The starting design is a 75-residue helical minibinder set against a 4'-phosphopantetheinyl transferase domain-containing protein from Acidithiobacillus. Structures and outcomes alike are computed predictions, not laboratory measurements.

Target sequence: MPTLRPLQPMMLIGYDMQSLKEFKRKTALTRSLSVFTRQELNFCECRASAASSLAGIFCAKEAFIKAISSMHSTPAFMFTDIDVQHEPNGRPYLAIRSAISVFMSDQCLAADLSITHTADIAGAIVIVANKVMSNG

Starting binder sequence: DKERQLREAREVAAELREVLKDPELAEKVRSSGQESLVESLLEKAEEAIDKGEIQGAFKELMKVIIILLEFLREN

The binder meets the target through its first and fourth helices. On helix 1, E8 hydrogen-bonds to target T80, while V12, L16 and V19 rest on target M78, L33 and L29, respectively. On helix 4, Q55 hydrogen-bonds to the backbone of target A76, and F58, M62, I65, I66 and L69 cover the target stretch from A76 to F79. Further along, binder L72 lies against target K26 and L29, and binder R73 forms a salt bridge with target D16. Every mutation below is made in the binder.

## Valine at position 15

E15V lowers predicted affinity. In the starting design, this helix 1 glutamate only grazes target S32. The variant cannot be placed reliably, so its contacts are unknown, but a short nonpolar branch may be a poor partner for the serine hydroxyl.

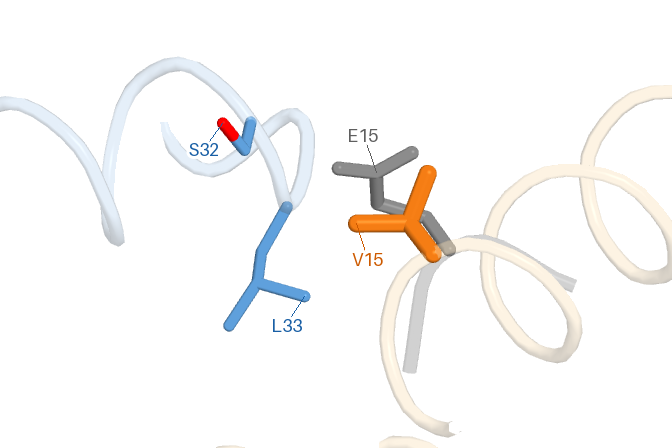
Binder mutation E15V beside target S32 and L33, with the old side chain in gray, the new one in orange and target residues in blue. Dashes in these pictures mark polar contacts in a single prediction; some don't hold up in repeat predictions, and the text doesn't count them.

## Threonine at position 69

Predicted affinity falls with L69T. The helix 4 leucine lies against target F58 and F79, and the variant has no dependable binding geometry. A smaller, more polar threonine plausibly covers those rings less well in this setting.

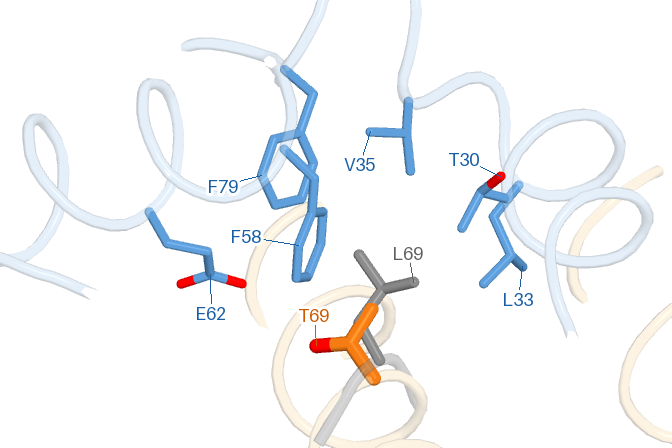
L69T, overlaid on the earlier pose, with target L33, F58, E62 and F79.

## Arginine at 15 and tyrosine at 62

Together, E15R and M62Y give lower predicted affinity. The first reverses a charge near target S32, and the second puts a rigid ring where methionine fits against target F77, M78 and F79. No clear pose emerges, and either change could be responsible.

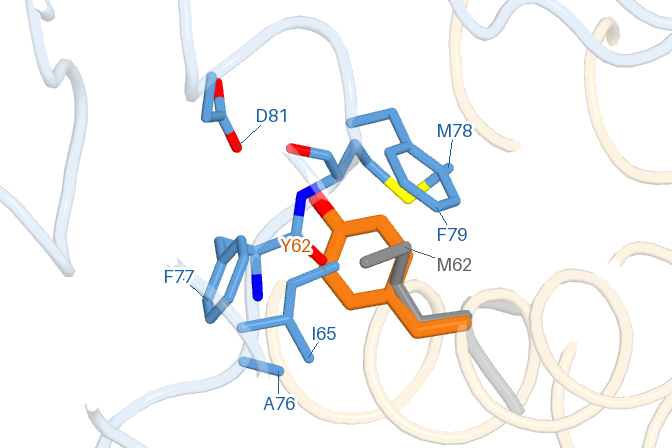
M62Y, overlaid on the earlier pose, with target I65, F77, M78 and F79.

## Leucine at position 62

With M62L alone, predicted affinity is lower. Leucine keeps the hydrophobic character, yet the variant's placement is uncertain. This suggests that the surface formed by target F77, M78 and F79 suits methionine's flexible, unbranched shape in particular.

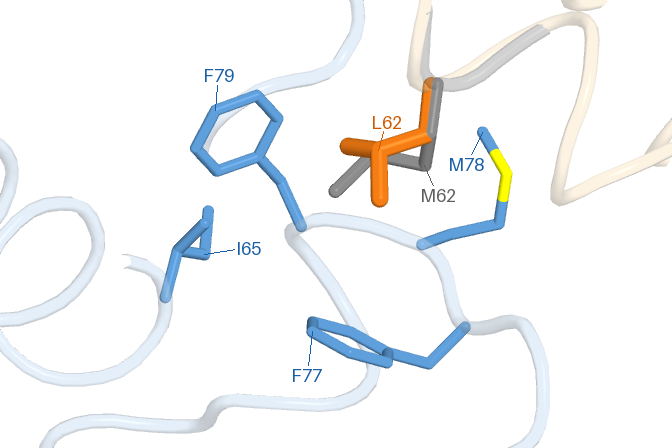
M62L, overlaid on the earlier pose, with target I65, F77, M78 and F79.

## Methionine at 68 and phenylalanine at 72

The pair L68M and L72F reduces predicted affinity. On helix 4, L68 has no consistent partner, whereas L72 touches target K26 and L29. A ring at 72 might crowd that spot, but without a trustworthy pose or separate variants this remains conjecture.

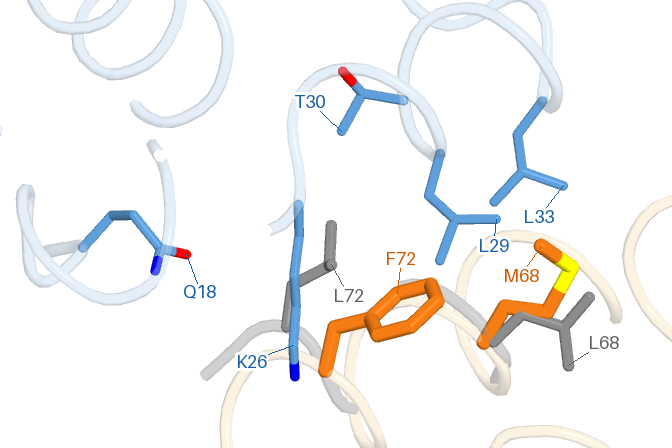
L72F and L68M, overlaid on the earlier pose, with target K26, L29 and L33.

## Aromatics at 25, 62 and 74

Combining L25W, M62F and E74Y leads to lower predicted affinity. L25, on helix 2, makes no lasting target contact, and E74, in the terminal loop, merely brushes target E22. Only M62F replaces an established contact, with target F77 to F79, which makes it a suspect, though the unresolved pose cannot confirm this.

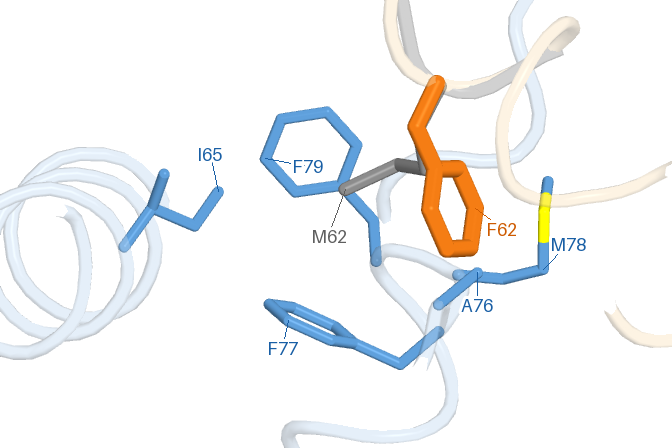
M62F, overlaid on the earlier pose, with target I65, F77, M78 and F79.

## Lysine at position 15

Predicted affinity is lower for E15K, which has no well-defined pose. Like valine, lysine cannot accept a hydrogen bond through its side chain. Glutamate may therefore matter near target S32 more than its faint contact implies.

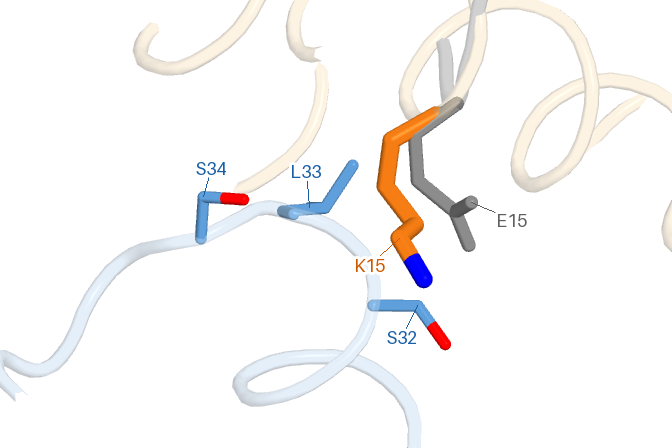
E15K, overlaid on the earlier pose, with target S32, L33 and S34.

## Phenylalanine at position 61

L61F brings predicted affinity down. The original helix 4 leucine has no persistent contact with the target, and the variant is not placed convincingly. The contacts do not explain the loss.

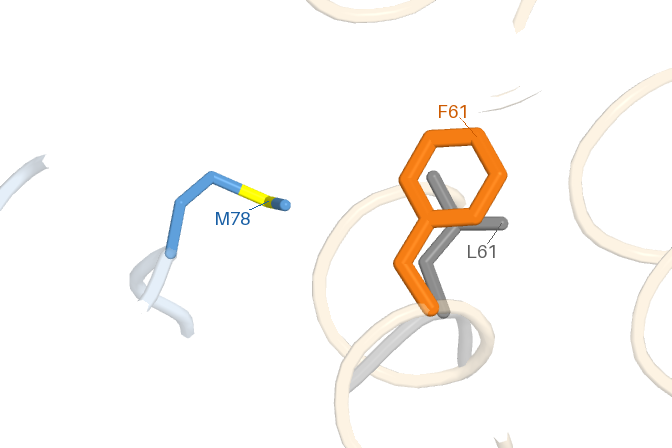
L61F beside target M78.

## Valine at 66, glutamate at 71 and alanine at 74

The variant carrying I66V, F71E and E74A has lower predicted affinity. It shortens a side chain resting on target F79, charges a helix 4 position with no regular target partner, and removes the light touch on target E22. Its pose is uncertain, and either thinner packing or a less stable binder could contribute.

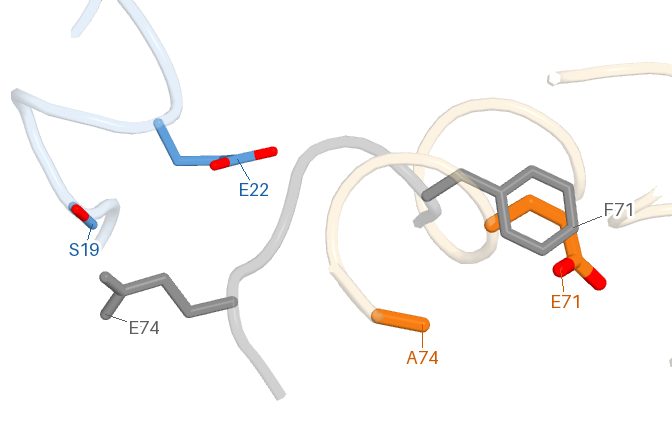
E74A and F71E, overlaid on the earlier pose, with target S19 and E22.

## Leucine at 59 and glutamine at 73

Predicted affinity drops when K59L joins R73Q. K59 only skims target A76, but R73 pairs with target D16 and hydrogen-bonds to the backbone of M17, while lying near the like-charged K66. Neutral glutamine cannot form a salt bridge, a possible cost, although the variant yields no reliable pose and removes two positive charges at once.

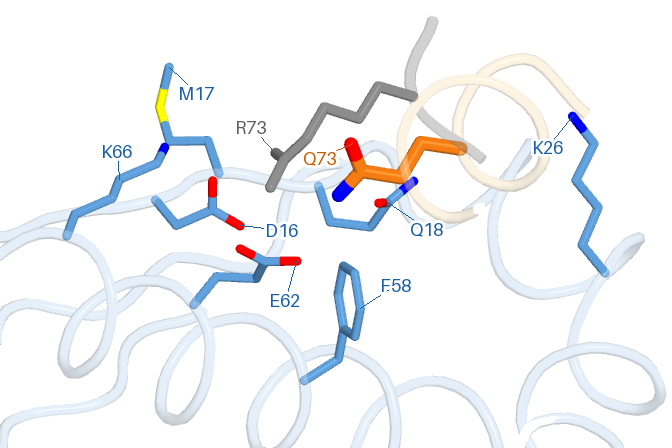
R73Q, overlaid on the earlier pose, with target D16, M17, E62 and K66.

## Phenylalanine at position 25

On its own, L25F gives lower predicted affinity. The leucine has no stable target contact and the variant no settled placement, so the cause is unclear. The larger ring might disturb the binder's own packing.

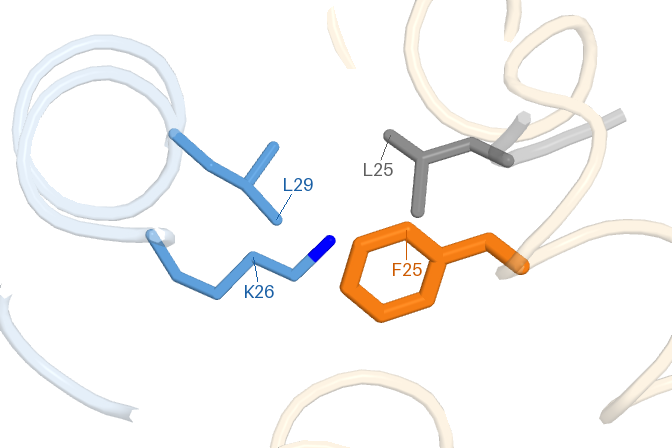
L25F beside target K26 and L29.

## Valine at position 58

F58V raises predicted affinity. Valine on helix 4 touches the same target residues as phenylalanine did, A76, F77 and M78, so the smaller side chain may simply let the binder seat more comfortably.

Contacts shift elsewhere too. Binder V12 reaches target S34, V19 moves from target L29 to S32, and the backbone of L72 hydrogen-bonds to target K26. Binder E70 no longer sits close to the like-charged target E62, while R73 loses its bond to the backbone of target M17. This variant becomes the current lead.

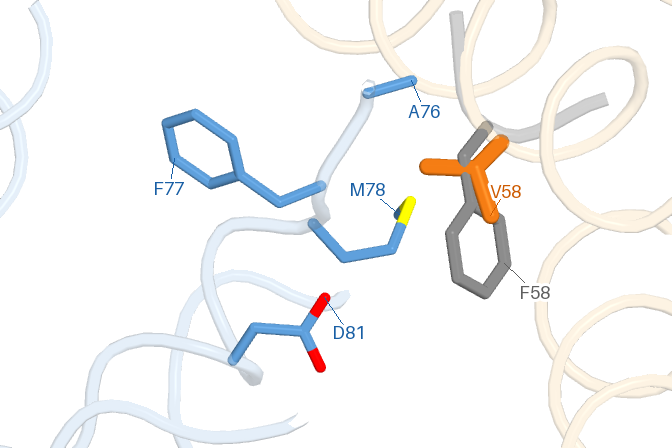
F58V with target A76, F77, M78 and D81.

## Phenylalanine at 25, leucine at 55 and tryptophan at 59

Adding L25F, Q55L and K59W to the current lead makes predicted affinity far lower. Leucine cannot reproduce Q55's hydrogen bond to the backbone of target A76, and tryptophan adds bulk where K59 scarcely meets that residue. No credible pose remains, and since L25F was unfavorable earlier, the loss cannot be assigned to the A76 region alone.

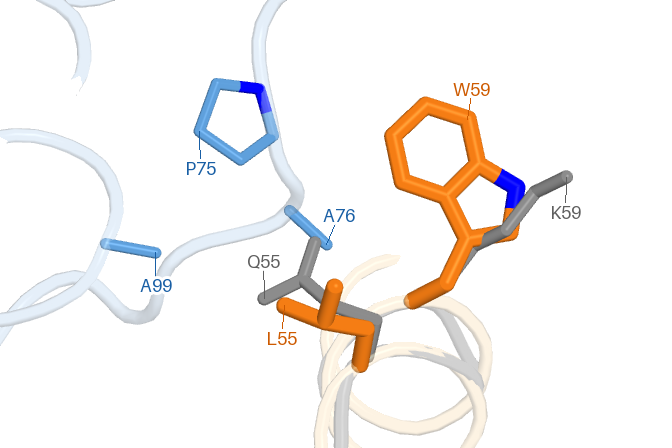
Q55L and K59W, overlaid on the earlier pose, with target P75, A76 and A99.

## Threonine at 69 alongside V58

L69T, now made in the current lead, lowers predicted affinity. Here leucine spans target L33, V35, F58 and F79. Threonine keeps only F58 of these and adds a hydrogen bond to target E62. Elsewhere, binder M62 reaches target I65 and R73 regains the backbone of target M17, but Q55 stops packing against target A76. The new contacts apparently fail to repay the lost hydrophobic coverage in this background.

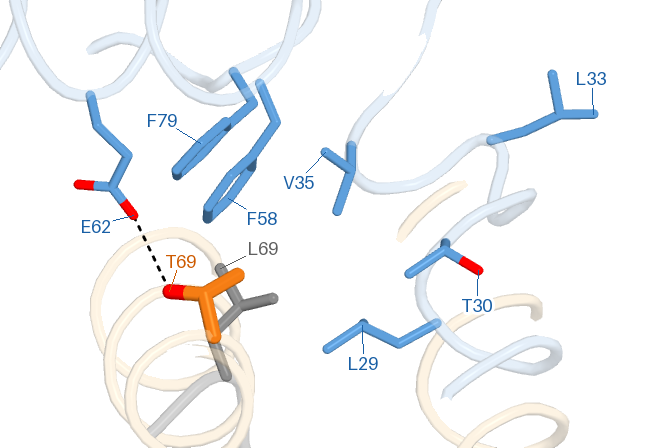
L69T with target L33, V35, F58, E62 and F79.

## Tyrosines at 15 and 61, aspartate at 62

Predicted affinity is far lower with E15Y, L61Y and M62D. In the current lead, E15 touches target S32 and hydrogen-bonds to S34, L61 rests on target M78, and M62 covers target M78 and F79. The variant has no reliable placement. Pressing a carboxylate against that nonpolar patch is probably costly, though both tyrosines also replace contacting residues.

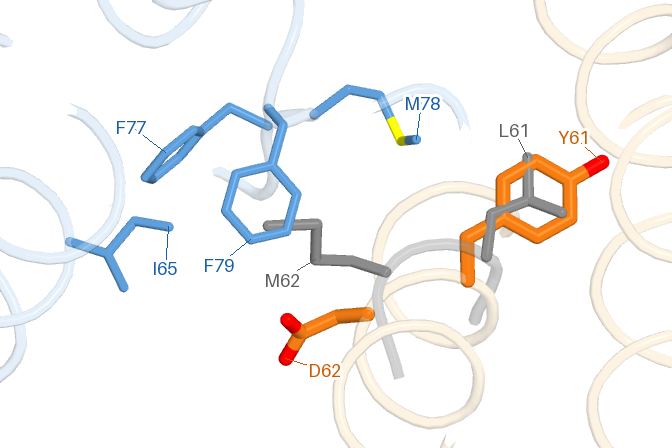
M62D and L61Y, overlaid on the earlier pose, with target I65, F77, M78 and F79.

## Threonines at 12 and 69, lysine at 73

V12T, L69T and R73K together make predicted affinity far higher. T12 keeps valine's contact with target M78 but not S34, and T69 again retains only target F58. K73 preserves the packing on target F58 and the salt bridge to target E62 that arginine makes in the current lead, while giving up target D16.

Along helix 1, E15 gains a hydrogen bond to target S32, L16 meets target S34, and V19 moves from target S32 and L33 to A28. Binder L68 also leaves target L33. Because L69T alone was unfavorable twice, the gain presumably comes from the other mutations or from the combination, perhaps through a resettling of helix 1. All three are carried forward in the current lead.

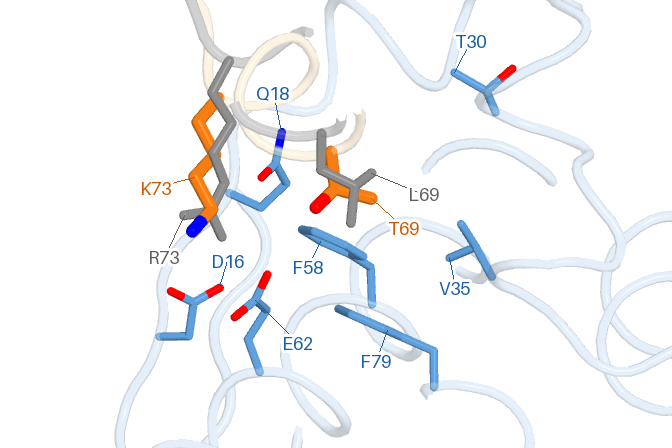
L69T and R73K with target D16, V35, F58, E62 and F79.

## Glutamate at 5 and arginine at 8

With Q5E and E8R, predicted affinity is higher. Near the start of helix 1, Q5 had no regular partner, whereas E5 hydrogen-bonds to target S98. R8 trades glutamate's salt bridge with target R97 for one with D81, and hydrogen-bonds to target T80 and S98. Arginine's reach and multiple donors seem well suited to this polar cluster, though neither mutation is tested alone.

Elsewhere, binder E15 packs against target S34 and binder K28 pairs with target E22, although binder E24 comes close to that same negative charge. Both mutations are kept.

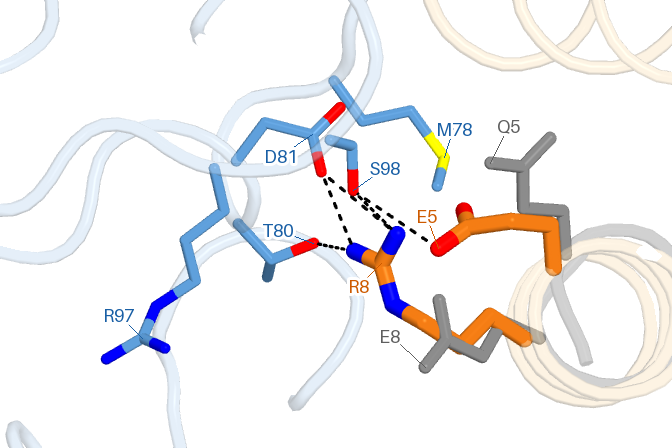
E8R and Q5E with target T80, D81, R97 and S98.

## The final design and what the target favors

The best design overall carries Q5E, E8R, V12T, F58V, L69T and R73K. Its interface is modelled with confidence, and its predicted affinity is far higher than that of the start.

Final binder sequence: DKERELRRARETAAELREVLKDPELAEKVRSSGQESLVESLLEKAEEAIDKGEIQGAVKELMKVIIILTEFLKEN

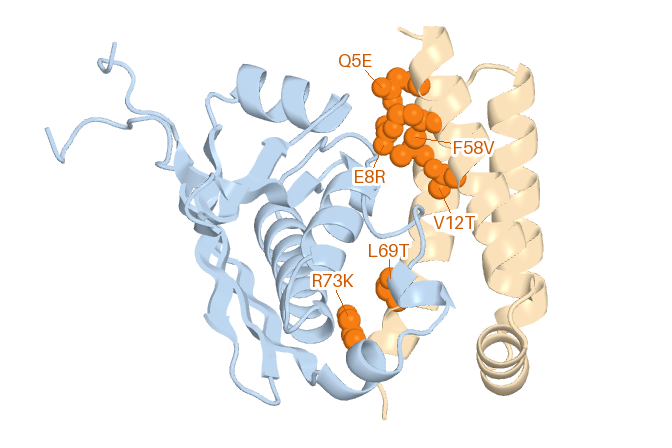
The whole final complex, with the target in pale blue, the binder in pale orange and side chains that differ from the start as orange spheres.

The predictions favor a closely fitted hydrophobic center over target A76 to F79. There the binder does best with a small valine at 58, leucine at 61 and a flexible methionine at 62, supported by I65 and by Q55's backbone hydrogen bond. Toward the end of helix 4, L72 covers target F23, L29 and F58, and lysine at 73 supplies a positive partner for target E62. Threonine at 69 is favored only in the company of T12 and K73.

On helix 1, the predictions favor polar partners: E5 and R8 together for target T80, D81 and S98, and glutamate at 15 for the target loop from S32 to S34. They argue against replacing E15 or M62, shrinking L69 by itself, and adding aromatic bulk. Every variant that introduces an aromatic residue has lower predicted affinity, although only those at binder positions 25 and 61 are tested singly.